# Fitting a nanobody to a PIN domain

The site poses a mixed chemical problem. It combines oily side chains, which favor being covered, with charged groups and exposed backbone, which need polar partners if they are to give up water. A binder has to serve both within one surface.

The target is a PIN domain-containing protein from Chloroflexota, or possibly one domain of it: MNDRPPIFVDTGPWIGLMDPRDQWRNDAEREMATLNQQGRILVTTNWVLAEAYTGLVDRISRAAIARLRAMVYESSLIKVVRIDEFIEIAAWRKFLRYDDKDVSMTDCTSFAVMEQFGLNMAFTFDEHFRQVGFLALPQIDQE

The starting binder is a nanobody (VHH): EVQLVESGGGVVQPGGSLRLSCVASRIDFSKSQFAWYRQTPGNQRDWLATIQPGGQTSYADSVKGRFTVSRDNAKNTVYLQMNSLRPEDTALYYCRDLFDGYWGQGTLVTVSS

Predicted complex (target, then binder):
């Protein structure tokens, strides 16, 4: 039964899942396995994916990046939100407002998607998600 | 293909209330996320409220405490209860299926003193 709100997936987890040498590899694999076992719906964006492909370009083969894209778009449990004009403008306002933080425009589109889609939880290794008020996985208090 | 039909708009005085409805034609309504937006002339559509399949809701700050989104899965309908209406709430109100991106045609709300 998949009644729980979707989980937003940020760039870091995609990179960690694909690059065996990424510092977050083990955490990304463990958390993704947990989310898959729970049957959670995952949400990401075309801008996050573009950022991940770019970050992977000198780490893994283009064929491996293509397999990431295929896996994401072929999964019935992963939804890719296309950043449209309405989301982009909302993100731009956030980008200007967060001038005291080191947030990227891509992060701001993710924040706008999460806000408008009613998502409160992100799978991310970026502290900015917590700083702007979202919950994040993996949980940082697991010691 | 998802079709969304909004209704319930009209003219109301400041401080009044309206309830908007959005009837969706979609096989899997009970697993879909819906949101309400509004648009004033010369401006872009602004997000107002979202409701998840399980009933969890979220609201833009401009309407929190005054507007309530709800759903009736048996009727494939999403509602927006609008209370304490103000002239600045005058707009065309849209319902949206968030993941497929379909919009309704909108229903007009006019709040006039």
């Amino acid at each position: 039964m998949n009644d729980r709100p979707p989980i937003f997936v940020d760039t870091g987890p995609w990179i960690g899942l694909m690059d065996p040498r990424d510092q977050w590899r083990n955490d990304a694999e463990r958390e993704m396995a947990t989310l898959n076992q729970q049957g959670r719906i995952l949400v990401t964006t075309n801008w996050v994916l573009a950022e991940a492909y770019t970050g992977l370009v000198d780490r893994i083969s283009r064929a491996a990046i293509a397999r990431l894209r295929a896996m994401v778009y072929e999964s019935s449990l992963i939804k890719v939100v296309r950043i449209d004009e309405f989301i982009e403008i909302a993100a731009w306002r956030k980008f200007l407002r967060y001038d005291d933080k080191d947030v990227s425009m891509t992060d701001c589109t993710s924040f706008a998607v999460m806000e408008q889609f009613g998502l409160n939880m992100a799978f991310t290794f970026d502290e900015h998600f917590r700083q702007v008020g979202f919950l994040a996985l993996p949980q940082i208090d697991q010691e | 293909e998802v079709q969304l039909v909004e209704s319930g708009g009209g003219v109301v005085q400041p401080g009044g209330s309206l309830r908007l409805s959005c009837v969706a034609s979609r096989i899997d309504f009970s697993k879909s996320q819906f949101a309400w937006y509004r648009q004033t002339p010369g401006n872009q559509r602004d997000w107002l409220a979202t409701i998840q399949p399980g009933g969890q809701t979220s609201y833009a700050d401009s309407v929190k405490g005054r507007f309530t989104v709800s759903r009736d899965n048996a009727k494939n309908t999403v509602y927006l209860q609008m209370n304490s209406l103000r002239p600045e709430d005058t707009a065309l109100y849209y319902c949206r299926d968030l993941f497929d991106g379909y919009w309704g045609q909108g229903t007009l709300v006019t709040v006039s003193s």

Residues are numbered sequentially along each chain, not by an antibody scheme. All structures and outcomes here are computed, and nothing is measured in a laboratory.

In the starting model, the nanobody's framework and its CDR2 and CDR3 loops meet a surface that includes the target's Val43, Val81, Asp84, Phe86, Gln116 and Phe117. Each candidate makes one replacement in the reference, meaning the best design so far, and is compared with it.

## CDR1 and the CDR3 contacts

Would the S32A candidate, altered in CDR1, bind the target better or worse than the reference?

Prediction: Better than the reference. Neither the binder's Ser32 nor the new alanine keeps a steady contact with the target, so the contacts do not explain the gain. Removing the hydroxyl may influence how the loop settles. S32A is carried forward into the reference.

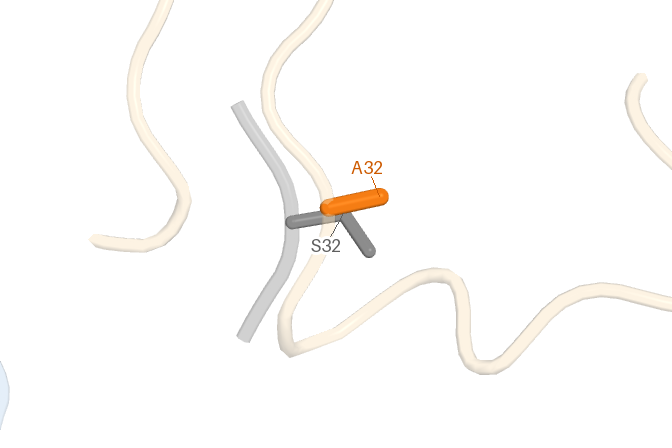
S32A is shown with no target residue near enough to draw; in the close-ups, the old side chain is gray, the new one orange and target residues blue. Here and below, any dashes link polar atoms that lie close in one sampled model; the text follows the consensus of the predictions, so the two can differ.

What is the likely effect of F99N, in CDR3?

Prediction: Likely a large loss in binding. The binder's Phe99 lies against the target's Val43, Lys79, Val81 and Phe117, where two valines, a ring and the carbon chain of a lysine offer a largely nonpolar seat. Asparagine is smaller and polar, and presumably cannot fill it. The candidate has no reliably modelled pose, and Phe99 stays.

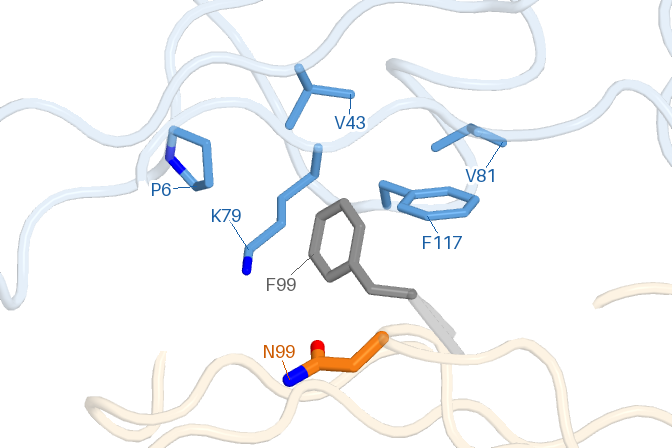
F99N is laid onto the reference pose, with the target's Pro6, Val43, Lys79, Val81 and Phe117.

If R96T, also in CDR3, were the only difference from the reference, would binding remain the same?

Prediction: No, it would decrease sharply. The binder's Arg96 forms a salt bridge with the target's Asp84. Threonine has neither the charge nor the reach to do that, which probably accounts for the loss, although the candidate cannot be placed on the target with confidence. Arg96 is retained.

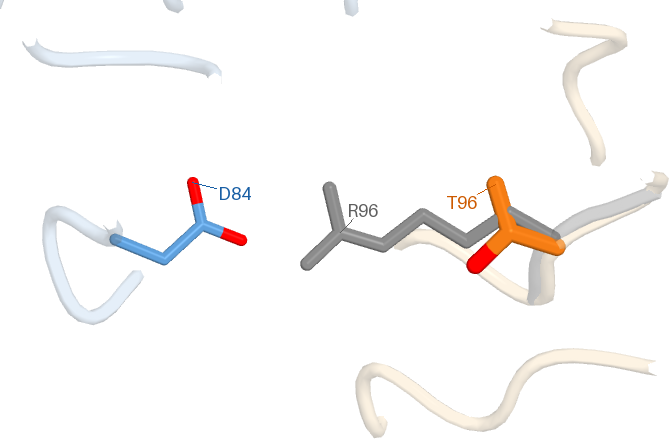
R96T is overlaid on the reference pose beside the target's Asp84.

## CDR2 and the target backbone

Would the T50I candidate bind better or worse than the reference?

Prediction: Far worse than the reference. The binder's Thr50 does two jobs, hydrogen bonding to the backbone of the target's Gln116 and resting against Phe117. Isoleucine keeps the branched shape but adds bulk and lacks the hydroxyl, so it may crowd the spot and leave a backbone group without a partner. No dependable pose emerges, and the reference keeps threonine.

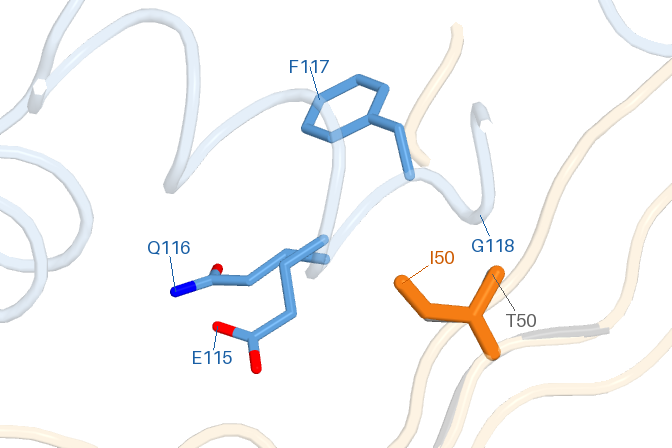
T50I is placed on the reference pose, with the target's Glu115, Gln116, Phe117 and Gly118.

What is the likely effect of S58D, farther along CDR2?

Prediction: Likely a large loss in binding. The binder's Ser58 only grazes the target's Glu115 and Gly118. Aspartate would bring a negative charge close to the glutamate, and repulsion is a plausible cause, though the candidate's own position is uncertain. Even a light contact can limit which chemistry fits. Ser58 remains.

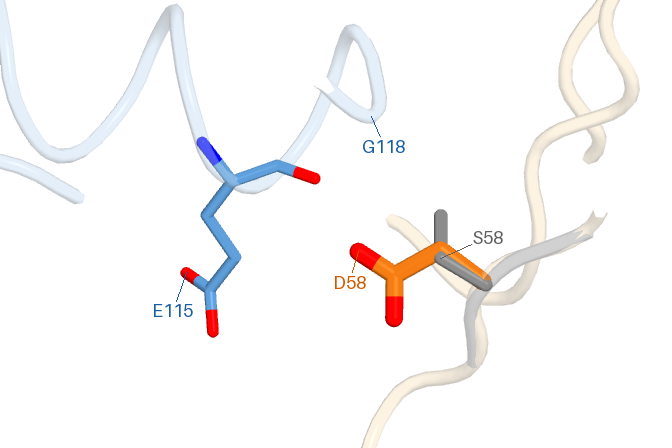
S58D is superimposed on the reference pose near the target's Glu115 and Gly118.

## Position 99 in CDR3

If F99R were the only difference from the reference, would binding remain the same?

Prediction: No, it would fall steeply. Arginine is long enough to reach the patch that the binder's Phe99 covers, but it would carry a positive charge among nonpolar groups and near the target's Lys79. That mismatch and the missing ring probably both count against it. The model finds no convincing arrangement, and the replacement is dropped.

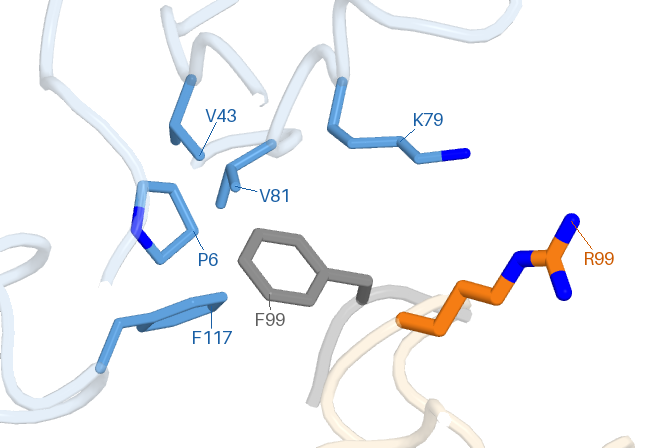
F99R is laid onto the reference pose among the target's Pro6, Val43, Lys79, Val81 and Phe117.

Would the F99L candidate bind better or worse than the reference?

Prediction: Far worse than the reference. Leucine is nonpolar, like the phenylalanine it replaces, yet it yields no trustworthy pose. Hydrophobic character alone therefore seems insufficient. A shorter, branched side chain may be unable to span the target's Val43, Lys79, Val81 and Phe117 as a flat ring does. The reference is unchanged.

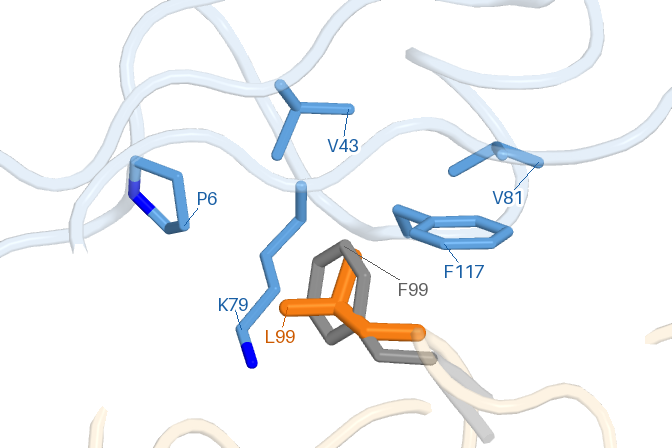
F99L is shown with the target's Pro6, Val43, Lys79, Val81 and Phe117.

What is the likely effect of F99M?

Prediction: Likely a loss in binding, though a smaller one than with asparagine, arginine or leucine. Methionine is long, flexible and nonpolar, so it might adapt to part of the patch, but its pose is too uncertain to show this. Together, these replacements suggest that the patch prefers a broad, rigid aromatic face. Phe99 is kept.

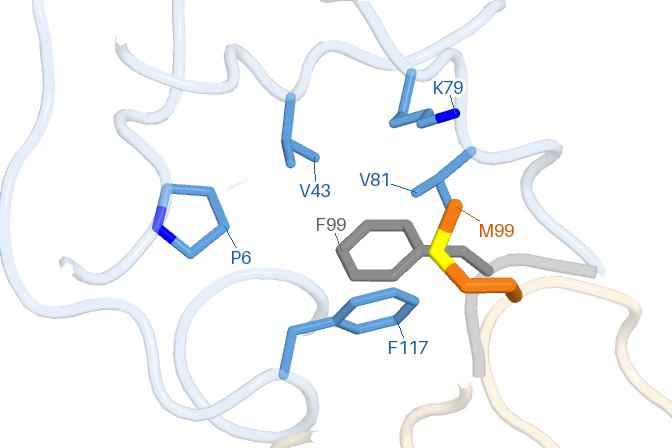
F99M appears beside the target's Pro6, Val43, Lys79, Val81 and Phe117.

## The CDR2 rim and CDR3 positions 96 and 98

If Q56V, in CDR2, were the only difference from the reference, would binding remain the same?

Prediction: No, it would decrease greatly. The binder's Gln56 merely brushes the target's Pro5, and the valine candidate has no reliable pose. So faint a contact does not explain so large a loss. Valine branches close to the backbone and might disturb the loop, but that is conjecture. Gln56 stays.

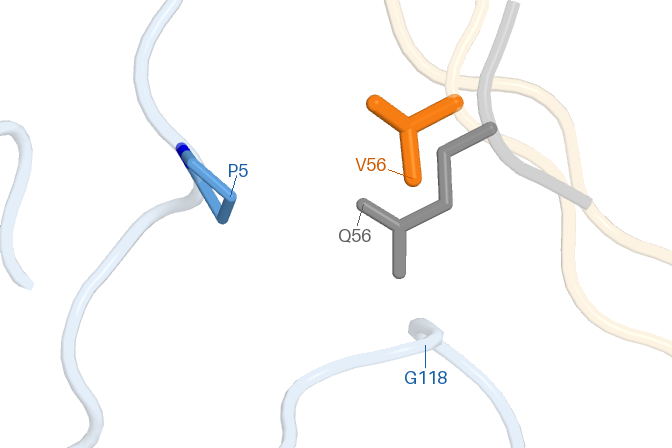
Q56V is shown near the target's Pro5 and Gly118.

Would the R96Y candidate, altered in CDR3, bind better or worse than the reference?

Prediction: Far worse than the reference. Tyrosine is large and can donate a hydrogen bond, but it cannot reproduce the salt bridge to the target's Asp84, and no well-defined complex is modelled. Since a small and a large neutral side chain both fare badly, arginine's positive charge is probably what matters. Arg96 remains in the binder.

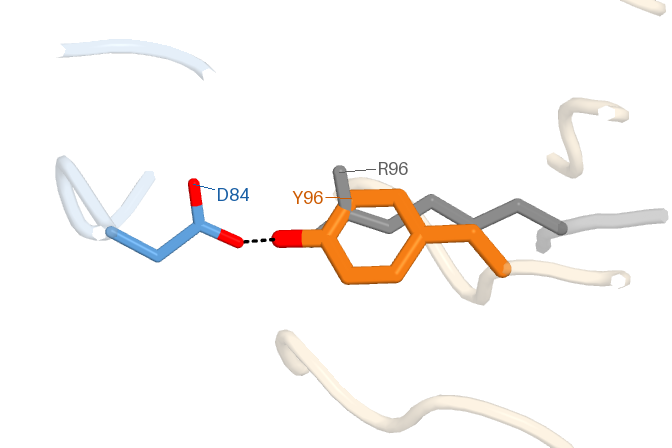
R96Y is shown beside the target's Asp84.

What is the likely effect of L98S, in the same loop?

Prediction: Likely a loss in binding. The binder's Leu98 presses against the target's Phe117, a natural pairing of a hydrocarbon side chain with an aromatic ring. Serine is short and polar and presumably leaves part of that ring uncovered, though the candidate's placement is unsure. The replacement is not carried forward.

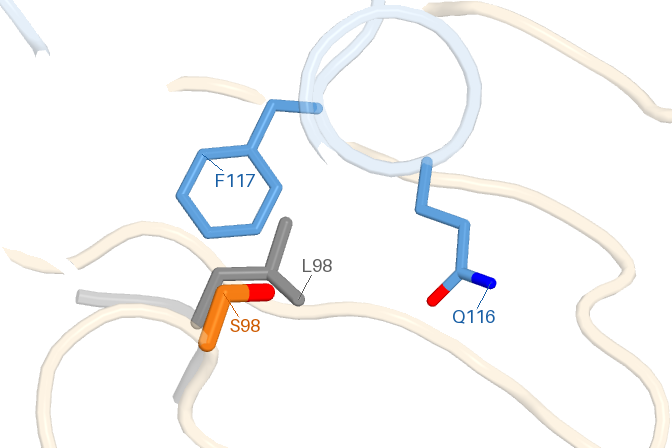
L98S is drawn with the target's Gln116 and Phe117.

If L98P were the only difference from the reference, would binding remain the same?

Prediction: No, it would decrease. Proline is nonpolar, but its side chain curls back onto the backbone and restricts the loop's shape. It may fall short of the target's Phe117 or shift the binder's neighboring Phe99, and without a dependable pose these explanations cannot be separated. Leu98 is retained.

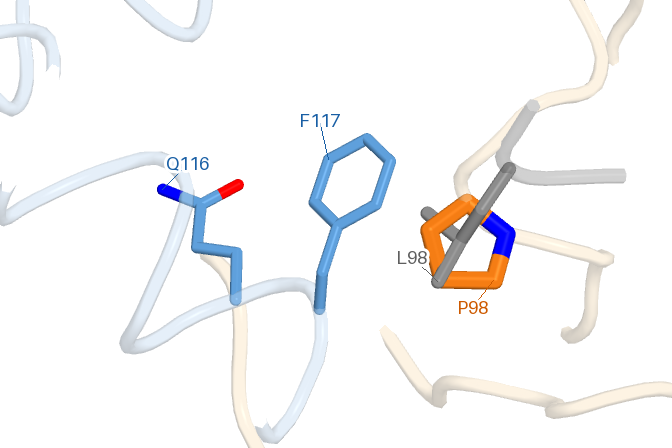
L98P is shown next to the target's Gln116 and Phe117.

## Across the CDR loops

Would the Q33F candidate, altered in CDR1, bind better or worse than the reference?

Prediction: Far better than the reference. The binder's Gln33 has no steady contact with the target, whereas Phe33 lies against the target's Pro6. Aromatic faces pair well with proline rings, so the replacement appears to exploit unused nonpolar surface. The binder's Gln52 also gains a hydrogen bond to the backbone of the target's Gly118, which suggests a snugger fit nearby. The reference now carries S32A and Q33F.

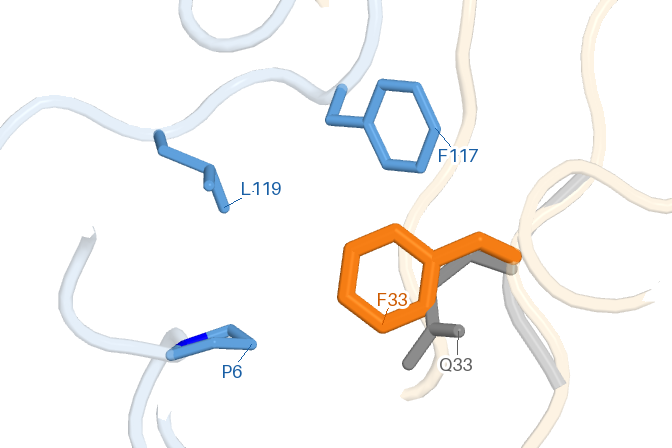
Q33F is shown with the target's Pro6, Phe117 and Leu119.

What is the likely effect of P53S, in CDR2?

Prediction: Likely a gain in binding. Neither proline nor serine at this binder position touches the target consistently, so the contacts offer no explanation. Serine allows the backbone more freedom, which might help the adjacent Gln52 sit comfortably. P53S joins S32A and Q33F in the reference.

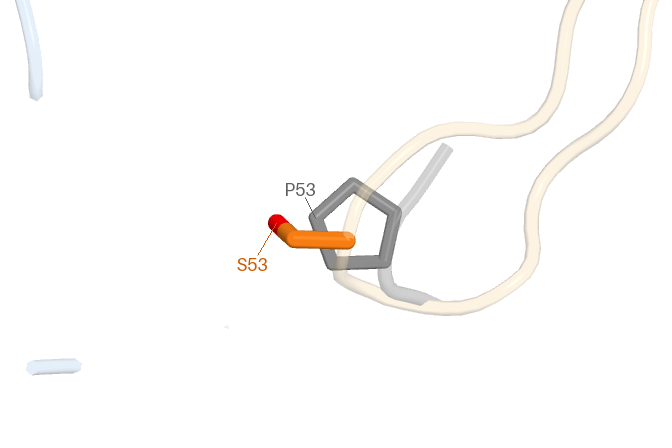
P53S is shown with no target residue close enough to be drawn.

If L98F, in CDR3, were the only difference from the reference, would binding remain the same?

Prediction: No, it would drop sharply. Phe98 keeps the contact with the target's Phe117 and adds one with Gln116, but the binder's Phe99 loses its contact with the target's Val81. The bulkier ring probably nudges its neighbor out of position, so an added contact can cost more than it brings. Leu98 stays.

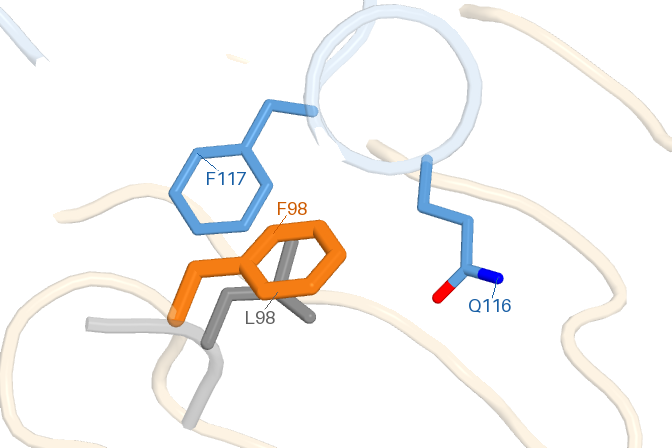
L98F is drawn beside the target's Gln116 and Phe117.

## What this target wants

The best design overall carries S32A, Q33F and P53S. It has a confidently modelled interface and is predicted to bind far better than the starting nanobody.

Its sequence is: EVQLVESGGGVVQPGGSLRLSCVASRIDFSKAFFAWYRQTPGNQRDWLATIQSGGQTSYADSVKGRFTVSRDNAKNTVYLQMNSLRPEDTALYYCRDLFDGYWGQGTLVTVSS

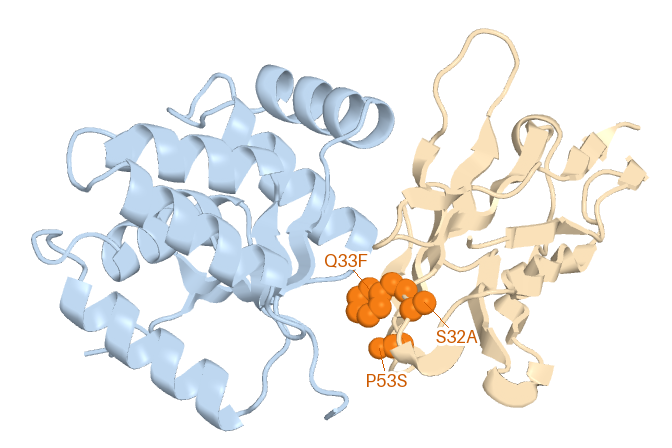
The final complex shows the target in pale blue and the binder in pale orange, with orange spheres marking side chains that differ from the start.

The predictions favor an aromatic ring at binder position 99, over the target's Val43, Lys79, Val81 and Phe117, and another at position 33, against the target's Pro6. Position 98 suits a medium-sized nonpolar side chain, with leucine preferred to serine, proline and phenylalanine. Among polar contacts, they favor the binder's positively charged Arg96 opposite the target's Asp84, and the small hydroxyl-bearing Thr50 at the backbone of the target's Gln116. Ala32 and Ser53 help the binder without steady contacts of their own.

Other binder residues complete the modelled interface, though no replacement tests them. Gln52 hydrogen bonds to the backbone of the target's Phe117 and Gly118, Tyr37 and Trp47 engage its Gln116, and Trp47 also covers its Glu115. Arg45 and Trp103 rest on the target's Phe86, Gln44 meets its Ile89, and Asp46 forms a salt bridge with its Arg93.

The predictions argue against giving up the ring at binder position 99, the charge at 96 or the hydroxyl at 50. They also disfavor extra bulk at 98, valine at 56, and an acidic side chain at 58, beside the target's Glu115.